# Fitting a minibinder to RNA polymerase subunit H

A tyrosine, the first of three in a row, offers both its ring and its backbone along a strand of archaeal DNA-directed RNA polymerase subunit H. Around it, the site takes in a hydrophobic helix end and a loop bearing a methionine.

The target sequence: MPDGGKIDVSLNNLVPKHEVISKSEEDKLLEAIGIRKQQLPKLKVTDPQCKLLGAKIGDVVKISRTDMGPNYYYRRVVK

The starting minibinder, 76 residues long: SEAEVERLAKRGIAELLRMFAEGASIEKIRRKLKSLSKRVARKVAQHILDMILKGKIKASKELKRQFFYLHQDIMQ

Co-folded model of the target and the binder:
């Protein structure tokens, strides 16, 4: 009984959260680290996660996991 | 255990903060993080990056930038 519904919900919770960060958060990140946006690792706009988000070229995406404790990393959306 | 991971992460954070204060090379910091379990290393690296983004770590811009890339590598 606990396996059927809980398993499906648990599997969905294991997918990393992708979110487009605000311009304000992006500016703070880039200034704190001292890099330009173009120096961020890349994520293709054709990536299924970009389609789900409605992300556009030039957006910065934060990718977060909570299954092993809070952790995140960043990628810039490109063609 | 969760408690042991937290204890080790707290110790690792303190060690990295000392390394930053001593002007350690990014390679020494990388070796330290690689010596930890993946779960502990991620907690340590995340905490340090959070401190960098909040302006709570006094270190050269270059070391902060190098650590950002190390953090991204650990998290991917």
């Amino acid at each position: 009984m606990p396996d059927g519904g809980k398993i499906d919900v648990s599997l969905n919770n294991l997918v990393p959260k992708h979110e487009v960060i605000s311009k304000s958060e992006e500016d703070k990140l880039l200034e704190a680290i001292g890099i330009r946006k173009q120096q961020l690792p890349k994520l293709k706009v054709t990536d299924p996660q970009c389609k789900l988000l409605g992300a556009k070229i030039g957006d910065v995406v934060k990718i977060s996991r909570t299954d092993m404790g809070p952790n995140y990393y960043y990628r810039r959306v490109v063609k | 255990s969760e408690a042991e991971v937290e204890r080790l992460a707290k110790r690792g954070i303190a060690e990295l903060l000392r390394m930053f204060a001593e002007g350690a090379s990014i390679e020494k910091i990388r070796r330290k993080l690689k010596s930890l379990s993946k779960r502990v290393a991620r907690k340590v690296a995340q905490h340090i990056l959070d401190m960098i983004l909040k302006g709570k770590i006094k270190a050269s811009k270059e070391l902060k930038r190098q650590f950002f890339y190390l953090h991204q590598d650990i998290m991917q």

Every structure and binding effect described here is computed, not measured. The binder starts with helices 3 and 4 against the target, and each trial edits the baseline, meaning the best design so far. Edited positions always belong to the binder.

## 1. R18K+H71K

R18, on helix 1, has no steady target contact, while H71, on helix 4, grazes target Y72. Is this pair bad news for predicted binding?

No, it's neutral news, and neither edit is kept. K71 hydrogen-bonds to the backbone of target Y72, and binder K38 meets target M68, without any clear net benefit.

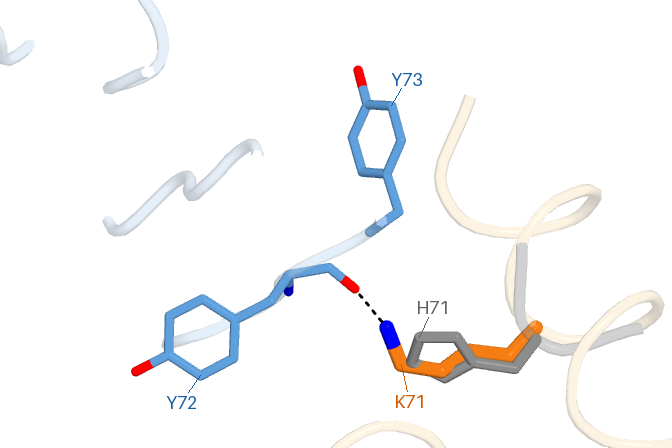
H71K beside target Y72 and Y73, with the old side chain gray, the new one orange and target residues blue. Here and below, any dashes link polar atoms that lie close in one sampled model; the description keeps to bonds found in a majority of the models.

## 2. L49V+L53P

On helix 3, L49 brushes target I33 and Y72, and L53 rests against target L29 and I33. What do these edits do to predicted affinity?

They lower it sharply and are dropped. No reliable bound structure emerges. Proline probably disrupts the helix, though the smaller valine may share the blame.

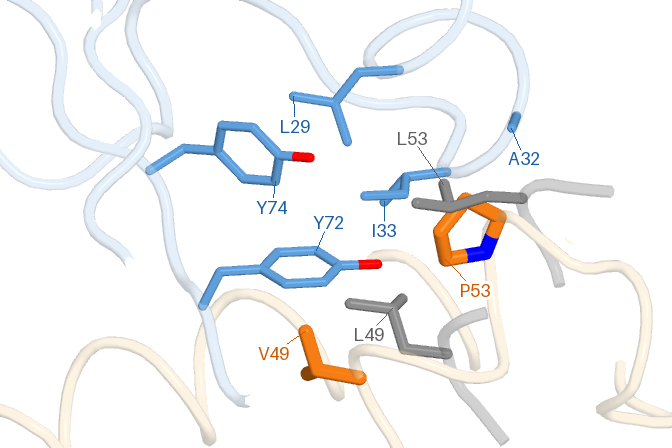
L49V+L53P near target L29, I33 and Y72.

## 3. R39E+L53A

R39, on helix 3, lies against target M68, while L53 covers target L29 and I33. Is modelled binding impaired?

Yes, and the baseline stands. E39 still reaches M68, but A53 only skims target A32. Lost hydrophobic packing is a likely cause, although the charge reversal may also matter.

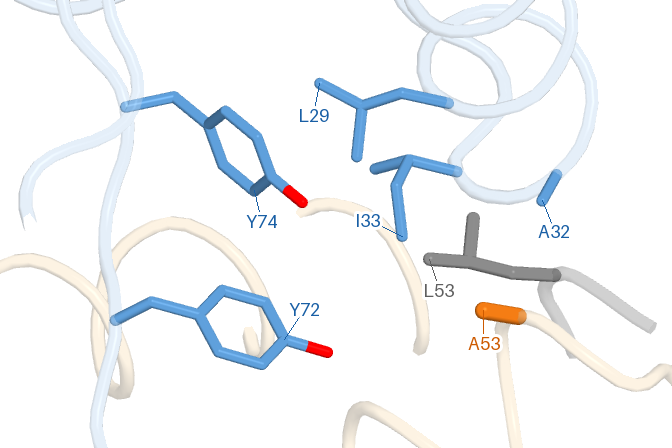
L53A near target L29, A32 and I33.

## 4. D50E+Y69F

D50, on helix 3, hydrogen-bonds to target Y72, and Y69, on helix 4, to the backbone of target Q39. Do these edits spell trouble for predicted binding?

No, binding rises, and both enter the baseline. E50 hardly reaches Y72, F69 settles against target I35 and Q39, and binder R42 meets target M68. Nonpolar packing may be worth more here than hydrogen bonds that compete with water, but neither edit can claim the gain alone.

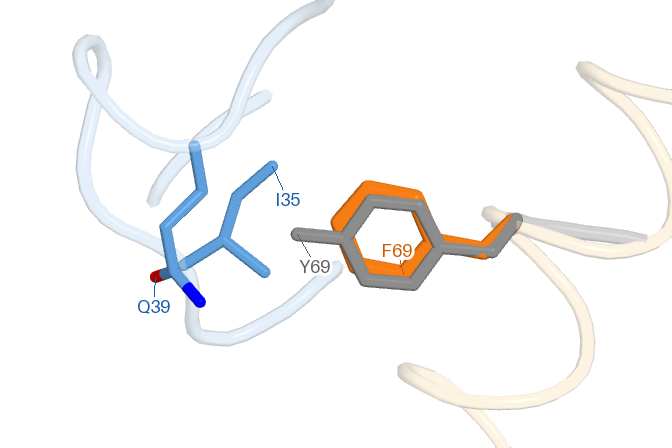
Y69F beside target I35 and Q39.

## 5. H71K+I74L

H71 only grazes target Y72, and its helix 4 neighbour I74 has no lasting target contact. What happens to predicted affinity?

It goes up, and both edits are kept. K71 hydrogen-bonds to target N71 and the Y72 backbone, while L74 stays out of contact. Lysine's reach plausibly suits the strand. Still, H71K brings no gain alongside R18K in trial 1, so its partner edit or the changed baseline may matter.

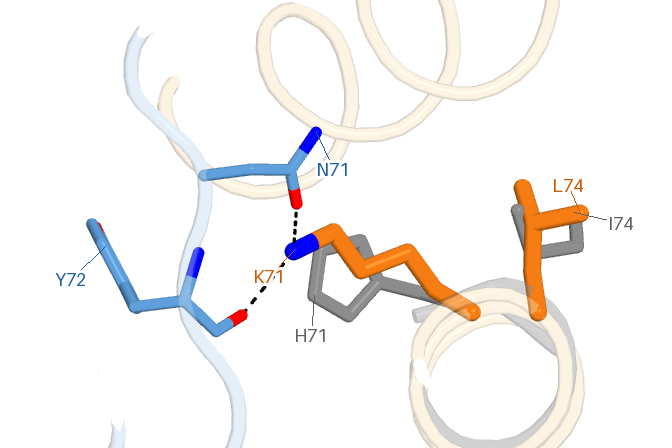
H71K+I74L with target N71 and Y72.

## 6. F68L+F69W

On helix 4, F68 nestles among target I33, I35, L40 and Y74, and F69 touches target I35 and Q39. Does the pair weaken modelled binding?

Yes, severely, so it is discarded. L68 retains only I33, while W69 hydrogen-bonds to the Q39 backbone and leans on target L40 and P41. Binder Q72 loses its bond to the target Y74 backbone. Contacts gained elsewhere apparently cannot make up for a poorly filled hydrophobic patch.

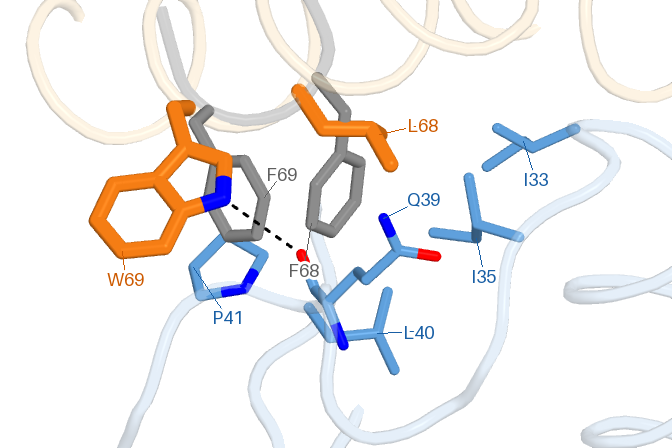
F68L+F69W among target I33, I35, Q39, L40 and P41.

## 7. L53Q+K71R

L53 sits on target L29 and I33, and K71 bonds to target N71 and the Y72 backbone. Is changing them bad news for predicted binding?

Yes, binding suffers, and the baseline holds. Q53 shifts to target A32, and R71 keeps the Y72 bond but loses N71. Binder Q46 also loses its bond to the Y72 backbone. As in trial 3, leaving the nonpolar patch probably carries a cost, here compounded by changes along the strand.

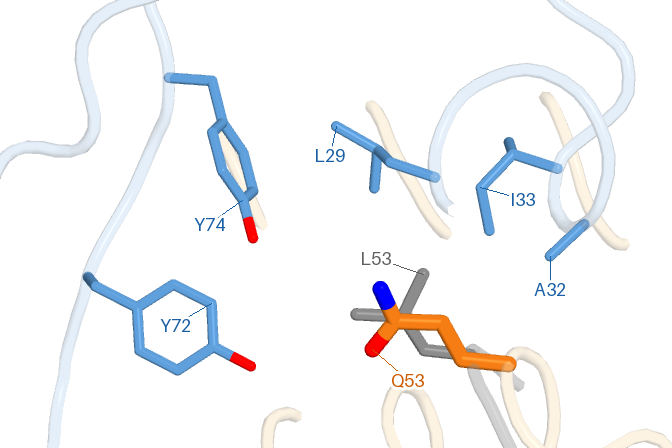
L53Q near target L29, A32 and I33.

## 8. F68Y+K71R

F68 occupies the patch around target I33 and L40, while K71 holds the strand at target N71 and Y72. What does this pair do to expected affinity?

It lowers it greatly and is rejected. There is no trustworthy pose to inspect. Since the K71R design in trial 7 still docks, suspicion falls on tyrosine's hydroxyl, which may be hard to bury among nonpolar side chains.

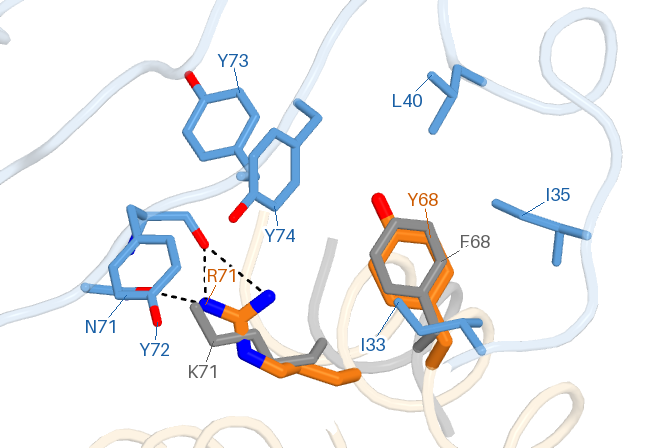
F68Y+K71R with target I33, L40, N71, Y72 and Y74.

## 9. M75G+Q76L

At the binder's tail, M75 contacts target R65, N71 and Y73, and Q76 touches target Y73 and hydrogen-bonds to target R75. Is predicted binding impaired?

Yes, and neither edit stays. The new residues bond through their backbones, G75 to Y73 and L76 to N71, and binder Q72 loses its bond to target Y74. Lost side-chain packing and a floppier helix end may outweigh a new salt bridge from binder R42 to target D67.

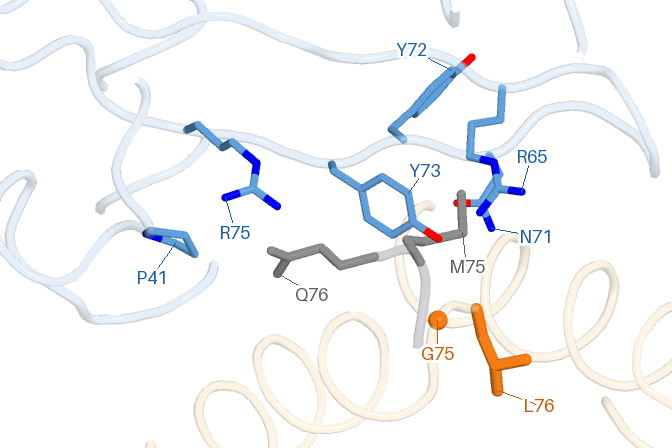
M75G+Q76L near target R65, N71, Y73 and R75.

## 10. E50D+F69Y

E50 lightly touches target Y72, and F69 rests on target I35 and Q39. Does restoring the starting residues hurt predicted binding?

It does, so E50 and F69 remain. The original hydrogen bonds to Y72 and the Q39 backbone return. This mirrors trial 4 and again suggests that those bonds are worth less than the packing they replace.

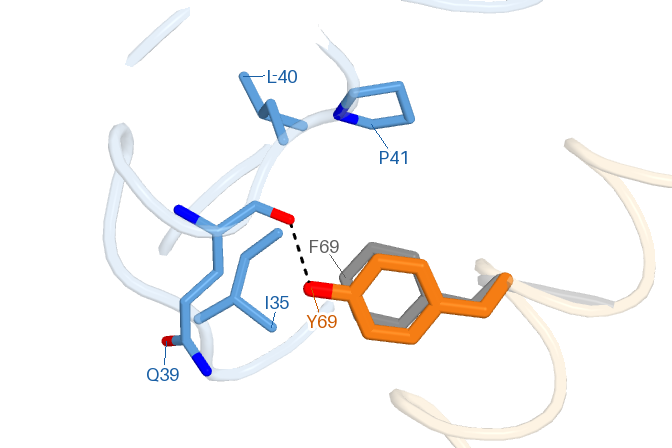
F69Y beside target I35 and Q39.

## 11. R39K

R39 leans on M68 in the target's loop. What does a lysine here do to computed affinity?

It leaves it about the same, and R39 stays. K39 also contacts M68, presumably because both side chains offer a long hydrocarbon stem with a positive tip.

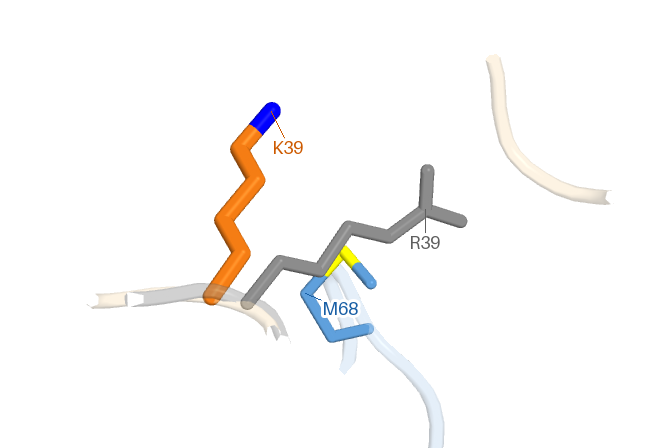
R39K beside target M68.

## 12. Q76E

The terminal Q76 lies against target Y73 and hydrogen-bonds to target R75. Is modelled binding impaired by a negative charge here?

No, it's preserved, though the edit is not adopted. E76 keeps Y73 and forms a salt bridge with R75. The added attraction may be offset by the cost of pulling water away from the charges.

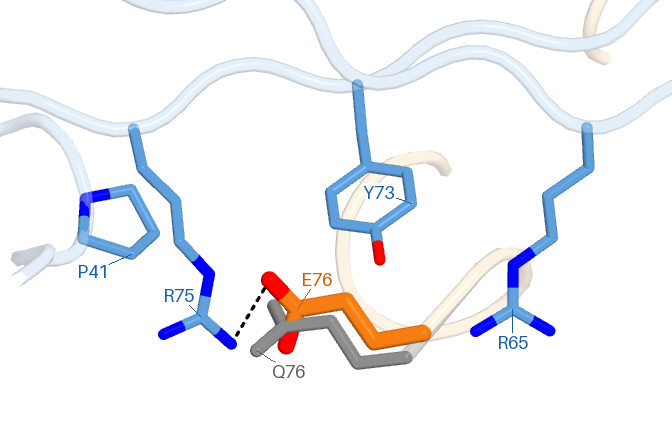
Q76E beside target Y73 and R75.

## 13. R42K+K61F

R42, on helix 3, touches target M68, bonds through its backbone to target N71 and sits near the like-charged target R65. K61, on helix 4, bonds to the backbone of target E31. Is this pair bad news for predicted binding?

No, it makes little difference, and the baseline is unchanged. K42 keeps only M68, and F61 lies on target I33 and G34. New packing and reduced repulsion may balance the lost hydrogen bonds.

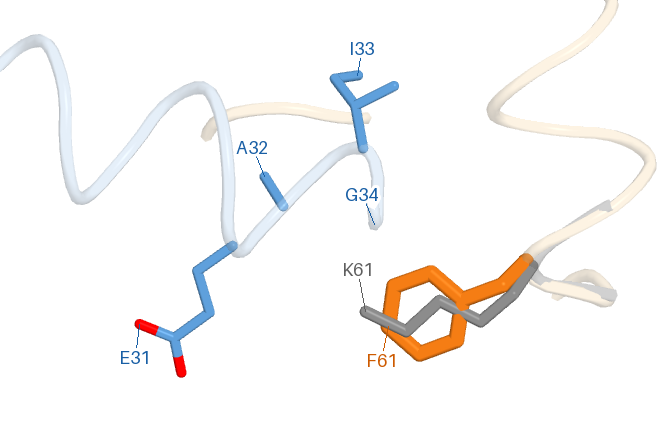
K61F near target E31, I33 and G34.

## 14. L49F

L49 makes only glancing contact with target I33 and Y72. What does phenylalanine do to predicted affinity?

It raises it, and F49 joins the baseline. The ring reaches target L29, I33, Y72 and Y74, while binder L53 gives up I33. With a single edit the credit is clear, and the likely reason is that the larger side chain fills space between the target's helix and strand.

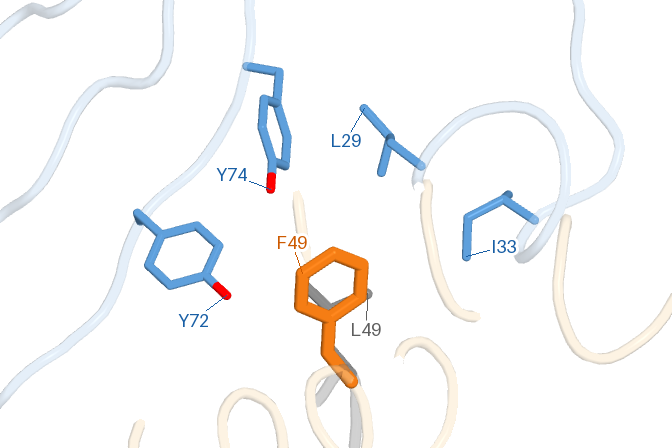
L49F among target L29, I33, Y72 and Y74.

## 15. E2Y+Q72F

E2, on helix 1, has no stable target contact. Q72, on helix 4, touches target Y73 and bonds to the target Y74 backbone. Is predicted binding impaired?

Not at all: it's enhanced, and both edits carry forward. F72 lies against target P41, Y73 and R75. Binder Y2 and V5 gather on target M68, and binder K43 bonds to its backbone. Although some packing is lost elsewhere, either new ring could help by burying more surface.

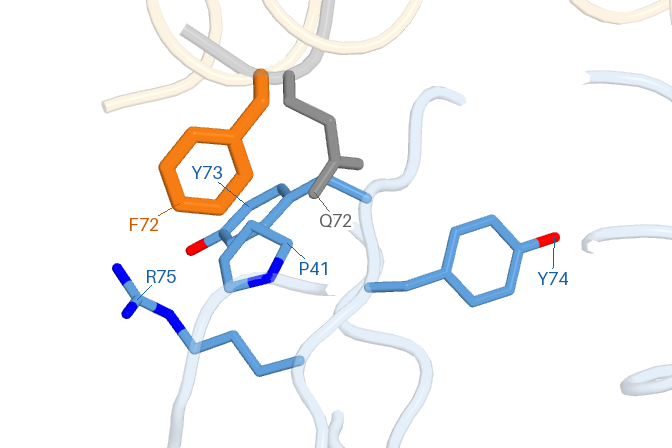
Q72F beside target P41, Y73 and R75.

## 16. F69W+F72M

F69 now rests on target P41, and F72 spans target P41, Y73 and R75. Do these edits spell trouble for modelled binding?

Yes, binding suffers badly, and both are dropped. W69 contacts target I35 and Q39, M72 trades target R75 for Y74, and binder R42 and K71 lose their bonds to target N71. Tryptophan's bulk may shift the helix, and methionine may be a poor substitute for a flat ring.

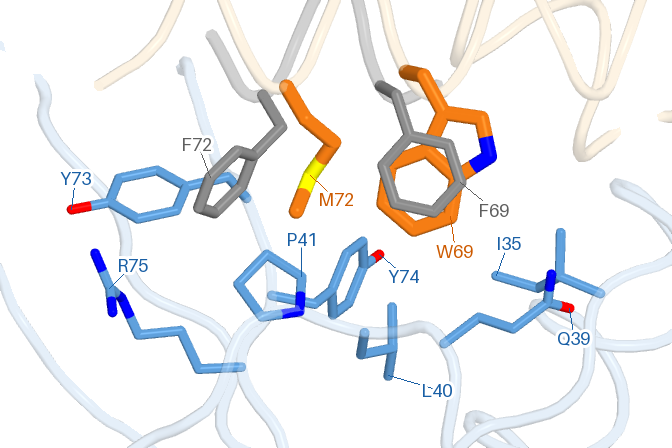
F69W+F72M with target I35, Q39, P41, Y73 and R75.

## 17. K61I+F72M

K61 now forms a salt bridge with target E31 as well as bonding to its backbone. F72 covers target P41, Y73 and R75. What happens to predicted affinity?

It falls steeply, and the baseline stands. I61 touches target I33 and G34, M72 keeps only Y73, and binder F68 and F69 both lose P41. The large losses here and in trial 16 share F72M, which implicates it without isolating it.

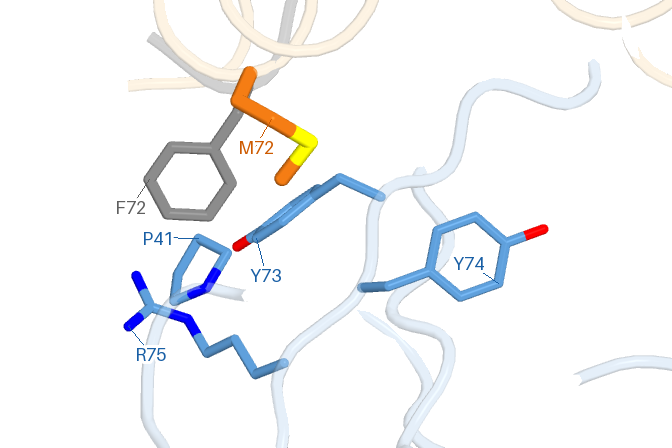
F72M near target P41, Y73 and R75.

## 18. K61I+Q76E

K61 pairs with target E31, and Q76 hydrogen-bonds to target R75. Does this combination weaken expected binding?

Yes, and it is set aside. I61 swaps E31 for target I33 and G34, E76 forms a salt bridge with R75, and binder Y2, V5 and R39 lose target M68. Q76E alone is neutral on an earlier baseline, so K61I is the likelier cause. K61F is tolerated in trial 13, perhaps because that baseline has no E31 salt bridge to lose.

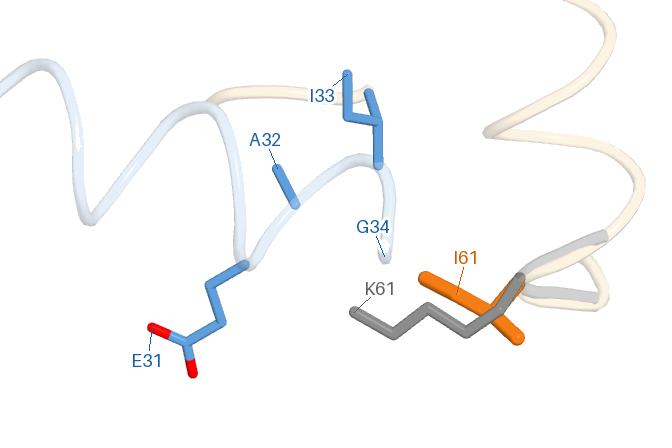
K61I near target E31, I33 and G34.

## 19. Q46F+M75Q

Q46, on helix 3, lies along target P70, N71 and Y72 and bonds to the Y72 backbone. M75 rests on target N71 and Y73. Is this pair bad news for predicted binding?

Yes, binding drops, and neither edit is kept. F46 preserves the packing but cannot make the hydrogen bond. Q75 adds bonds to target R65 and N71, while binder R42 and K43 lose theirs to target N71 and M68. The missing amide at position 46 is a plausible cause, though M75Q may contribute.

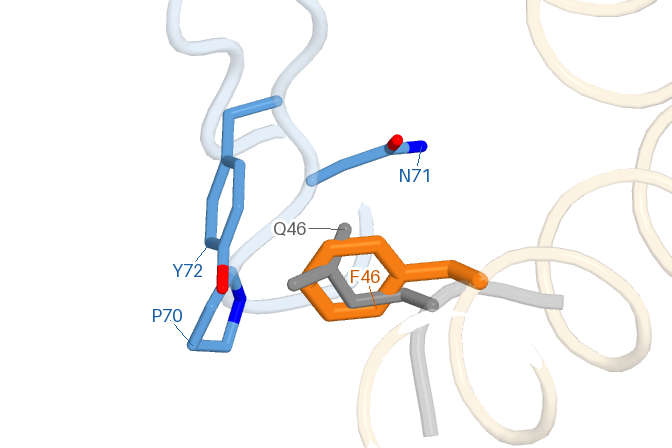
Q46F beside target P70, N71 and Y72.

## What this target wants

The best design comes from trial 15 and carries E2Y+L49F+D50E+Y69F+H71K+Q72F+I74L. It is predicted to bind far better than the start, with a confidently modelled interface.

Its sequence: SYAEVERLAKRGIAELLRMFAEGASIEKIRRKLKSLSKRVARKVAQHIFEMILKGKIKASKELKRQFFFLKFDLMQ

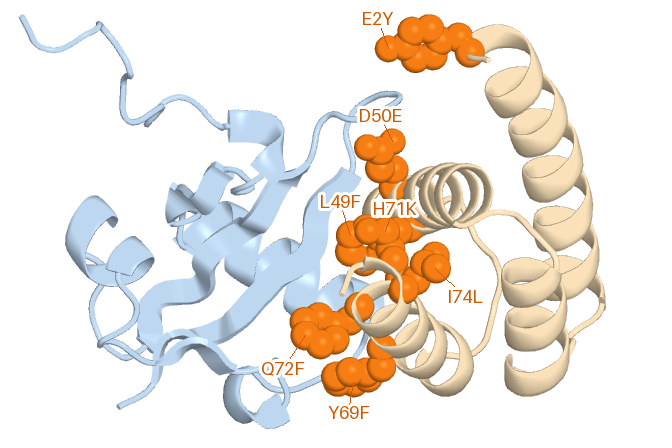
The final complex, with the target pale blue, the binder pale orange and side chains that differ from the start as orange spheres.

The predictions favor a hydrophobic centre rich in phenylalanine. Binder F49 bridges target L29, Y72 and Y74, with binder L53 alongside. Binder F68 covers target I33 and L40, and binder F69 and F72 gather at target P41. Of these, only F49 is tested alone.

Along the target strand, they favor long polar side chains, with binder Q46 and K71 bonding to the backbone of target Y72, plus binder M75 lying against target Y73. At the edges, the favored design pairs binder K61 with target E31 and sets binder Y2 on target M68. Lysine at binder position 39 and glutamate at 76 are each tolerated alone.

Judging from paired edits, the predictions argue against proline, alanine or glutamine at binder position 53, leucine or tyrosine at 68, tryptophan at 69, methionine at 72, phenylalanine at 46, and glycine or glutamine at 75. Overall, they favor close nonpolar fit over an added hydrogen bond, provided the bonds to the backbone of target Y72 stay in place.